The target is an archaeal putative phage metallopeptidase domain-containing protein.

Target sequence: MIEYFPADDIKNRVDEIIDLLMFDHVRAGNVYCVRSRGSQSRRTIARIHGLGRIWQLAMKIDATYIIEVISEQFDPLGKEGQDRVLVHELLHIPHGFQGGFRHHKDHVTRENVDVWFKRLLEKRRELGRLRKD

Starting nanobody, numbered sequentially along the chain: QVQLVESGGGLVQPGGSLRLSCAASGFTLSDYNTYWVRQAPGKGPEWLSHMEPDGGTTKYTDSVKGRFTISRDNAKNTLYLQMNSLKPDDTAVYYCVAVYYGEYAESYWGQGTQVTVSS

Here is the predicted structure of the unmutated complex.
């Protein structure tokens, strides 16, 4: 049975990435993060979920996304591997932020994940230099 | 078309050494985060070591630190695990894993190679 848990640590990292990479189209207050355990798949590391339009209307809430990390596959990756996965999930969020997704063929490729991850490292180095000064 | 094939497993006495190989085809290994993972009978997977795409960043779990060394030969598109000072507790199936970012973030696994450490 799959169980879900709060992931405030992942949320903090996602918020940092959104801020440092200037993903202005992502409404960070409407992105939530959870962990899951008990998946039978050895393959899947993370999923992104969008709140469907019918739920948005019925509950009178704005578009919302949930980033799910599958603990068994995500937790052992090390920090940089984990950051690449989080960047990958965020790249699926379209500029309209309306509950849909960008597909791999459009914006979510290995090369794009690598480009954005390298920018993240650069931004962290810049921040580290500024804090020392 | 993406394939990871492990080799170099076998039977070895305690204190011995083995070198595992993982040949990749269908993709360039140096573009991906790669890992060695082992699974002993009746236990969950243990993620032993990983190498970042640039080849310069490596990490090890405490149980193998100082005994095992991950390395990569980019010309042969092959990942290696040098295992020294082997112990009976190292007995497991050893897997090579690459993390791929397509439509989903996914781990690709080889079929595994058996390592048995026994007198």
């Amino acid at each position: 049975m799959i169980e879900y848990f709060p992931a405030d640590d992942i949320k903090n990292r996602v918020d940092e990435i959104i801020d440092l990479l200037m993903f202005d189209h992502v409404r960070a207050g409407n992105v939530y993060c959870v962990r899951s355990r008990g998946s039978q798949s050895r393959r899947t590391i993370a999923r992104i979920h969008g709140l469907g339009r019918i739920w948005q209307l019925a509950m009178k809430i704005d578009a919302t996304y949930i980033i799910e990390v599958i603990s068994e596959q995500f937790d052992p990756l090390g920090k940089e591997g984990q950051d690449r996965v989080l960047v990958h999930e965020l790249l699926h969020i379209p500029h309209g932020f309306q509950g849909g997704f960008r597909h791999h063929k459009d914006h979510v490729t290995r090369e794009n994940v690598d480009v954005w991850f390298k920018r993240l490292l650069e931004k962290r180095r810049e921040l580290g230099r500024l804090r020392k000064d | 078309q993406v394939q990871l094939v492990e080799s170099g497993g076998g039977l070895v006495q305690p204190g011995g050494s083995l070198r595992l190989s993982c040949a990749a085809s269908g993709f360039t290994l140096s573009d991906y985060n790669t890992y060695w993972v082992r699974q002993a009978p009746g236990k969950g997977p243990e993620w032993l070591s990983h190498m970042e795409p640039d080849g310069g960043t490596t990490k090890y779990t405490d149980s193998v630190k100082g005994r095992f060394t991950i390395s990569r030969d980019n010309a042969k598109n092959t990942l290696y695990l040098q295992m020294n000072s082997l112990k009976p507790d190292d007995t497991a199936v050893y897997y090579c894993v690459a993390v791929y970012y397509g439509e989903y973030a996914e781990s690709y696994w080889g079929q595994g190679t058996q390592v048995t450490v026994s007198s």

All structures and binding effects described here come from computation, not measurement.

## Mutant 1

Q: What happens to binding if we go with Glu52→Gln in the nanobody?

A: It is predicted to improve. Glu52, in CDR2, sits near the like-charged target Glu80, whereas neutral Gln packs against that residue, probably easing repulsion in this pose. The binder's Tyr101 also gains contact with target Arg110. This mutant becomes the current lead.

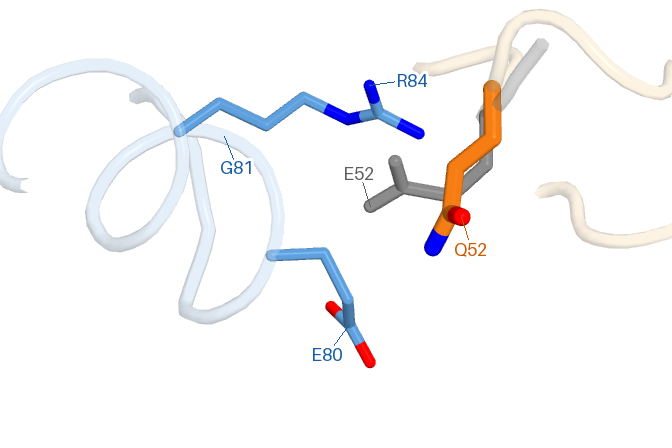
Glu52→Gln near target Glu80, Gly81 and Arg84, with the old side chain gray, the new one orange and target residues blue. Only one of the repeated predictions is pictured each time, with dashes for its possible hydrogen bonds; only those that persist from model to model count as bonds in the text.

## Mutant 2

Q: What happens to affinity when Gln52→Glu/Tyr104→Asn/Ala105→Leu is introduced?

A: Predicted affinity holds about steady. Glu52 forms salt bridges with target Arg84 and Lys118 but lies near the acidic Glu80 and Asp114. In CDR3, Leu105 trades alanine's backbone hydrogen bond to target Ile45 for packing against it, and still touches Val85 and His88. Asn104, like tyrosine, only grazes target His88. The binder's Asp31 loses its salt bridge to target Arg110, so gains and losses may cancel. The current lead stays.

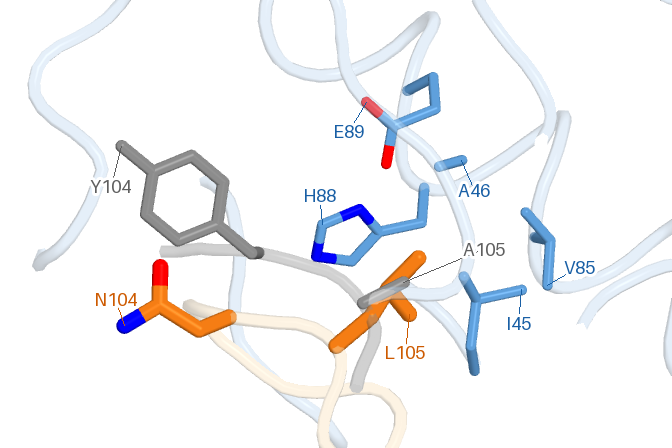
Ala105→Leu and Tyr104→Asn, with target Ile45, Val85 and His88.

## Mutant 3

Q: How does Asp31→Glu/Tyr32→Trp/Glu106→Arg look for binding?

A: Poor; modelled binding deteriorates sharply. In CDR1, Glu31 keeps the salt bridge to target Arg110, and Trp32 packs against it as tyrosine did. CDR3's Arg106 still lies against target Arg43, now pairing two positive charges. The binder's Tyr101 swaps its contact with target Arg110 for a hydrogen bond to the Gly81 backbone. These modest shifts do not clearly explain so large a drop, and the edits are discarded.

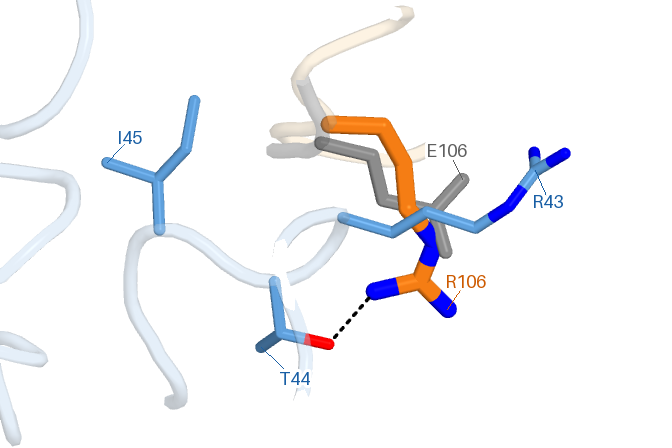
Glu106→Arg beside target Arg43, Thr44 and Ile45.

## Mutant 4

Q: Is the nanobody a worse binder than the current lead after Gln52→Glu/Thr57→Asp/Ala105→Leu?

A: No, it is predicted to bind better. Glu52 again bridges to target Arg84 and Lys118, this time without close acidic neighbours. Leu105 gives up the backbone hydrogen bond but packs against target Ile45, Val85 and His88, a largely nonpolar patch suited to leucine. Position 57 in CDR2 makes no lasting contact as either residue. This design differs from mutant 2 only in having Asp57 and Tyr104, whose contacts do not explain the advantage. All three edits carry forward.

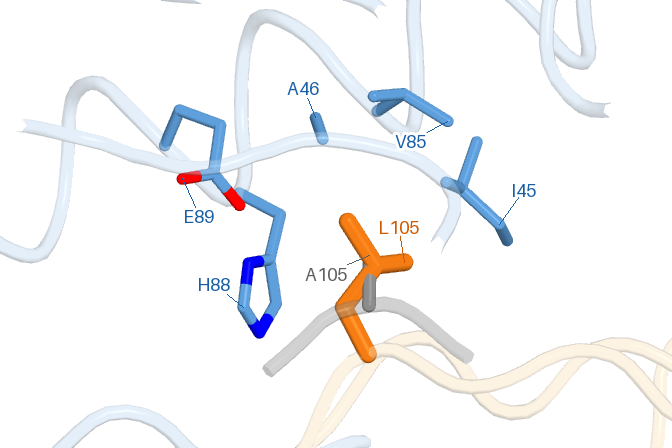
Ala105→Leu among target Ile45, Val85 and His88.

## Mutant 5

Q: What happens to binding if we go with Glu52→Asp?

A: It is expected to get much weaker, and no reliable complex emerges. Aspartate keeps the charge but is one carbon shorter than glutamate or glutamine, so it may fail to reach target Arg84 and Lys118. Length seems to matter here. Glu52 stays.

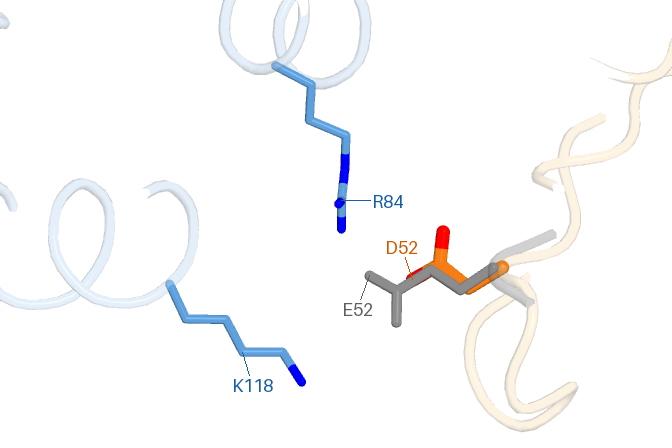
Glu52→Asp with target Arg84 and Lys118.

## Mutant 6

Q: What happens to affinity when Asp54→Asn/Lys59→Arg/Ser107→Arg is introduced?

A: Computed affinity falls steeply, leaving the binding pose uncertain. Asn54 in CDR2 lacks the charge behind aspartate's salt bridge to target Arg110, while nearby Lys59 only brushes target Glu80. CDR3's Ser107 hydrogen-bonds to the backbone of target Arg42 and Arg43 and rests against Ile45, where a large cation may fit badly. No single edit can be blamed, and none is kept.

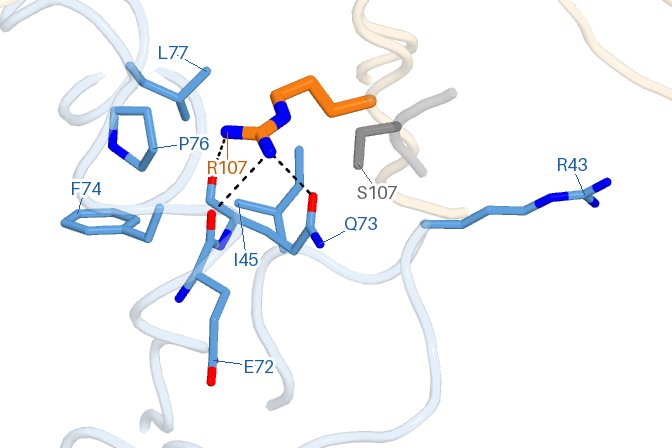
Ser107→Arg with target Arg43, Ile45 and Gln73.

## Mutant 7

Q: How does Tyr101→Phe look for binding?

A: Poor; predicted binding is far weaker, with no dependable pose. In the current lead, this CDR3 tyrosine packs against Arg84 and Val85 on a target helix and hydrogen-bonds to the Gly81 backbone. Phenylalanine lacks only the hydroxyl, suggesting that this bond helps anchor the loop. Tyr101 stays.

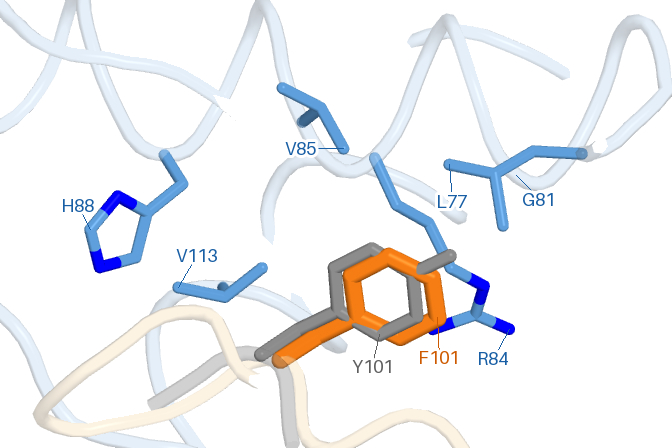
Tyr101→Phe near target Gly81, Arg84 and Val85.

## Mutant 8

Q: Is the nanobody a worse binder than the current lead after Asp31→Tyr/Tyr104→Trp/Leu105→Gln?

A: Yes, it is predicted to bind much worse and cannot be placed confidently. Tyr31 cannot make aspartate's salt bridge to target Arg110. Gln105 puts a polar amide where leucine meets target Ile45, Val85 and His88, and Trp104 adds bulk at a position with little contact. Any of these could contribute, and all are dropped.

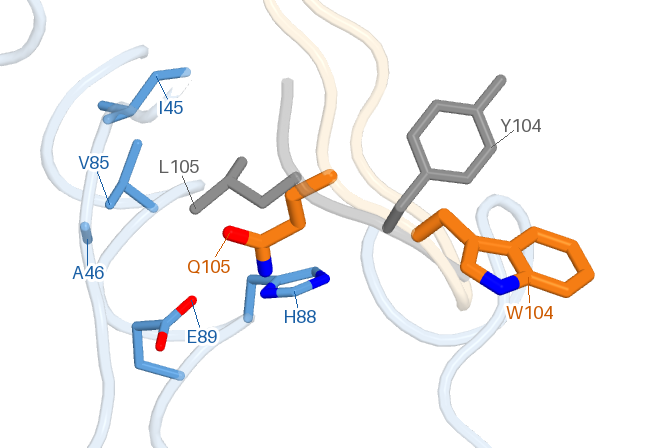
Leu105→Gln and Tyr104→Trp laid onto the earlier design's pose, with target Ile45, Val85 and His88.

## Mutant 9

Q: What happens to binding if we go with Tyr100→Leu/Tyr104→Gln/Ser107→Tyr?

A: It weakens greatly in the prediction, which finds no convincing pose. Leu100 removes a CDR3 ring that packs against target Arg110, and aromatic rings are good partners for arginine. Tyr107 may crowd the place where serine meets the target's Arg42 and Arg43 backbone. Gln104 replaces a residue that hardly touches the target. The effects cannot be separated, and the current lead stands.

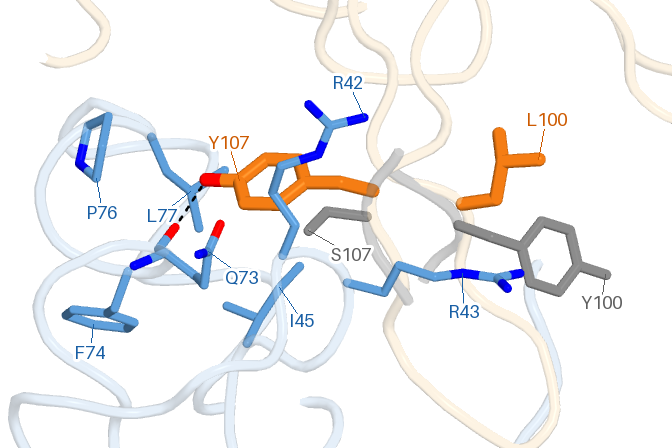
Ser107→Tyr and Tyr100→Leu, with target Arg42, Arg43 and Ile45.

## Mutant 10

Q: What happens to affinity when Glu106→Asp is introduced?

A: Predicted affinity falls a long way, and the pose becomes unreliable. Glu106 packs against target Arg43. The shorter aspartate might lose that contact or disturb CDR3's shape, though one contact hardly explains the size of the loss. Glu106 stays.

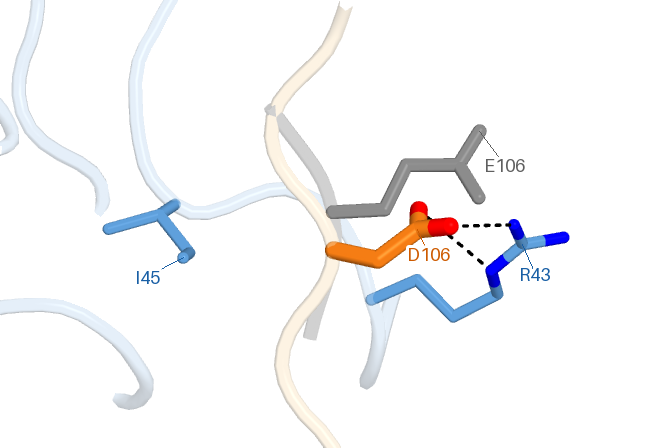
Glu106→Asp with target Arg43 and Ile45.

## Mutant 11

Q: How does Tyr32→Phe/Pro53→Ala/Ser107→Ala look for binding?

A: Promising: modelled binding improves. Ala107 loses serine's hydrogen bond to target Arg42 but keeps the backbone pairing with Arg43 and the packing against Ile45. Position 32 has no stable contact before or after, and CDR2's position 53 still only skims target Arg110. Elsewhere, the binder's His50 and Tyr101 gain packing against target Glu80 and Gly81, respectively, although Glu52 moves near Glu80. A subtle reseating may explain the gain, but no edit can take sole credit. All three join the current lead.

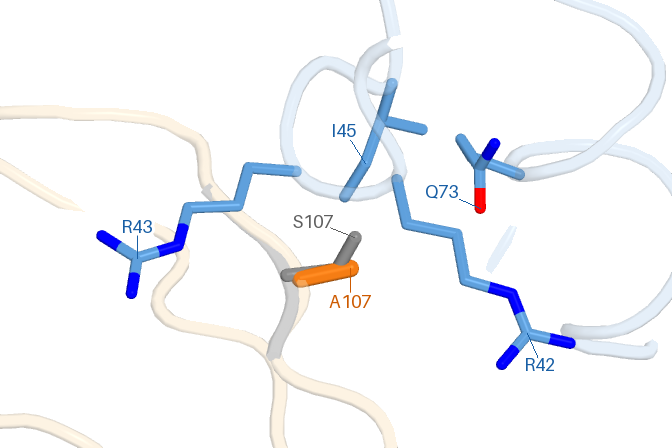
Ser107→Ala beside target Arg42, Arg43 and Ile45.

## Mutant 12

Q: Is the nanobody a worse binder than the current lead after Tyr100→Lys/Tyr101→Arg/Tyr104→Phe?

A: Yes, computed binding is far worse, with no trustworthy pose. The tyrosines at 100 and 101 pack against target Arg110 and Arg84, so positive replacements plausibly bring repulsion. The phenolic hydroxyl that bonds to target Gly81 also disappears. Phe104 alters a position that barely meets target His88. None of the edits is kept.

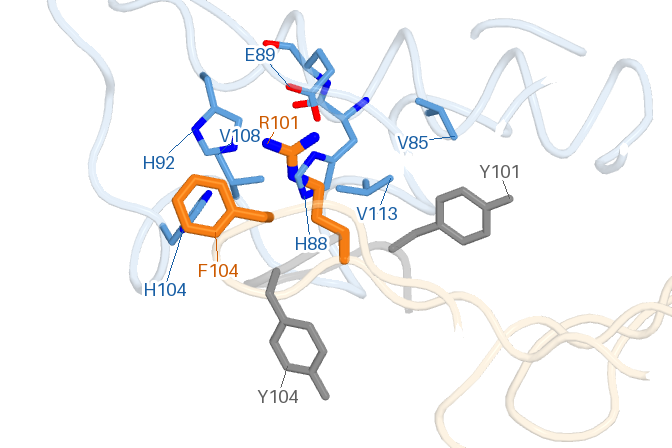
Tyr101→Arg and Tyr104→Phe laid onto the earlier design's pose, with target Val85, His88 and Val113.

## Mutant 13

Q: What happens to binding if we go with Tyr104→Pro?

A: Nothing really; predicted binding is roughly unchanged. Proline gives up tyrosine's glancing contact with target His88, which the binder's Glu103 now hydrogen-bonds, while Asp31 loses its salt bridge to target Arg110. The side chain at 104 appears to contribute little directly. With no clear gain, the current lead keeps Tyr104.

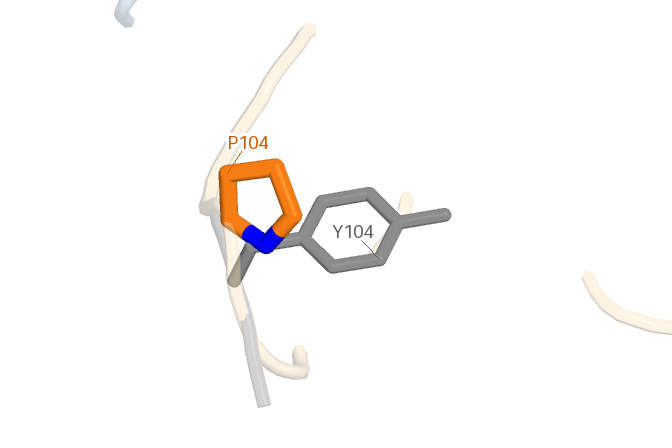
Tyr104→Pro, with no target residue close enough to be drawn.

## Mutant 14

Q: What happens to affinity when Tyr35→Phe/Glu52→Leu/Tyr101→Gly is introduced?

A: It is predicted to fall drastically, and no credible pose is found. Leu52 cannot form salt bridges with target Arg84 and Lys118, and Gly101 removes both the ring and hydroxyl that engage target Gly81, Arg84 and Val85. Phe35 in CDR1 retains the ring that packs against target Leu77 and Gly81. Earlier single edits make 52 and 101 the likelier causes. All three are discarded.

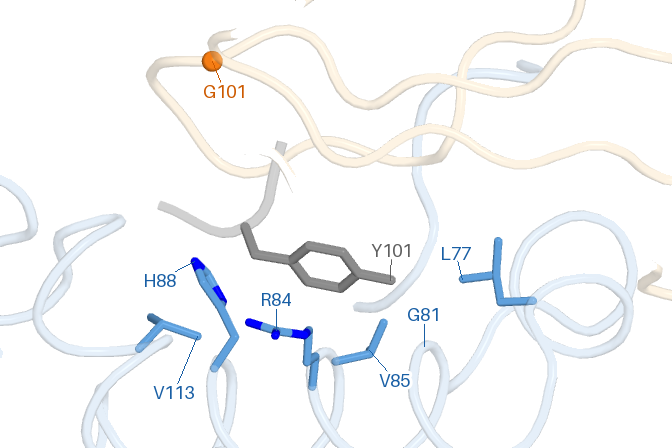
Tyr101→Gly laid onto the earlier design's pose, with target Gly81, Arg84 and Val85.

## Mutant 15

Q: How does Asp31→Glu/Asn33→His/Ala107→Ser look for binding?

A: Poor; binding is expected to deteriorate markedly. Glu31 packs against target Arg110 but loses the salt bridge. His33 in CDR1 presses against target Arg84, which asparagine only grazed, and might disturb this partner of the binder's Glu52. Ser107 makes the same contacts as alanine, while the binder's His50 loses touch with target Glu80. The cause is not isolated, and the current lead remains.

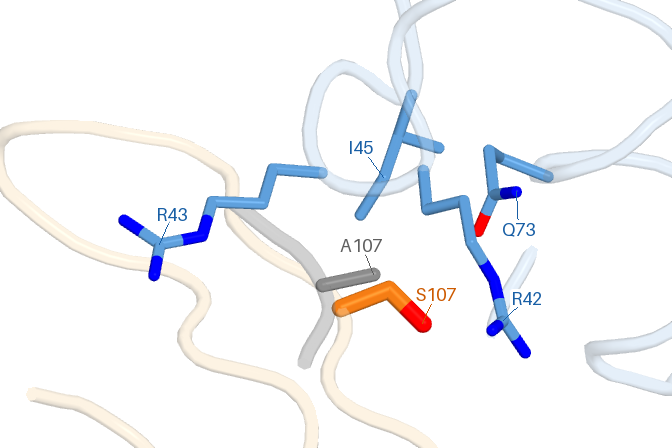
Ala107→Ser with target Arg42, Arg43 and Ile45.

## The final design

Mutant 11 is the best overall, with a confidently modelled interface and far better predicted binding than the starting nanobody. Its net edits are Tyr32→Phe/Pro53→Ala/Thr57→Asp/Ala105→Leu/Ser107→Ala.

Final sequence: QVQLVESGGGLVQPGGSLRLSCAASGFTLSDFNTYWVRQAPGKGPEWLSHMEADGGDTKYTDSVKGRFTISRDNAKNTLYLQMNSLKPDDTAVYYCVAVYYGEYLEAYWGQGTQVTVSS

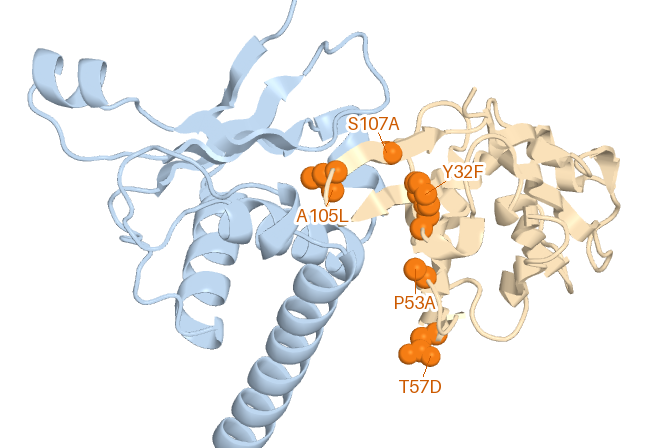
The whole final complex, with the target pale blue, the binder pale orange and side chains that differ from the start as orange spheres.

## What the target wants

Single edits give the firmest guidance. The predictions favor tyrosine at binder position 101, with its hydroxyl reaching the target's Gly81 backbone, and glutamate at 52, long enough to bridge to target Arg84 and Lys118. They also prefer glutamate to aspartate at 106, for less obvious reasons.

Combined edits suggest, less firmly, leucine at 105 against target Ile45, Val85 and His88, and a small residue at 107 where the backbone pairs with target Arg43. Target Arg110 is best met by the binder's acidic Asp31 and Asp54 and aromatic Tyr100. The binder's Tyr35, Val37, Pro45, Trp47 and Trp109 cover the surface around target Pro76 and Leu77, while position 104 has some freedom.

The predictions argue against shortening either glutamate or removing the Tyr101 hydroxyl and, more tentatively, against bulk at 107, a polar residue at 105 or positive charges facing the target's arginines.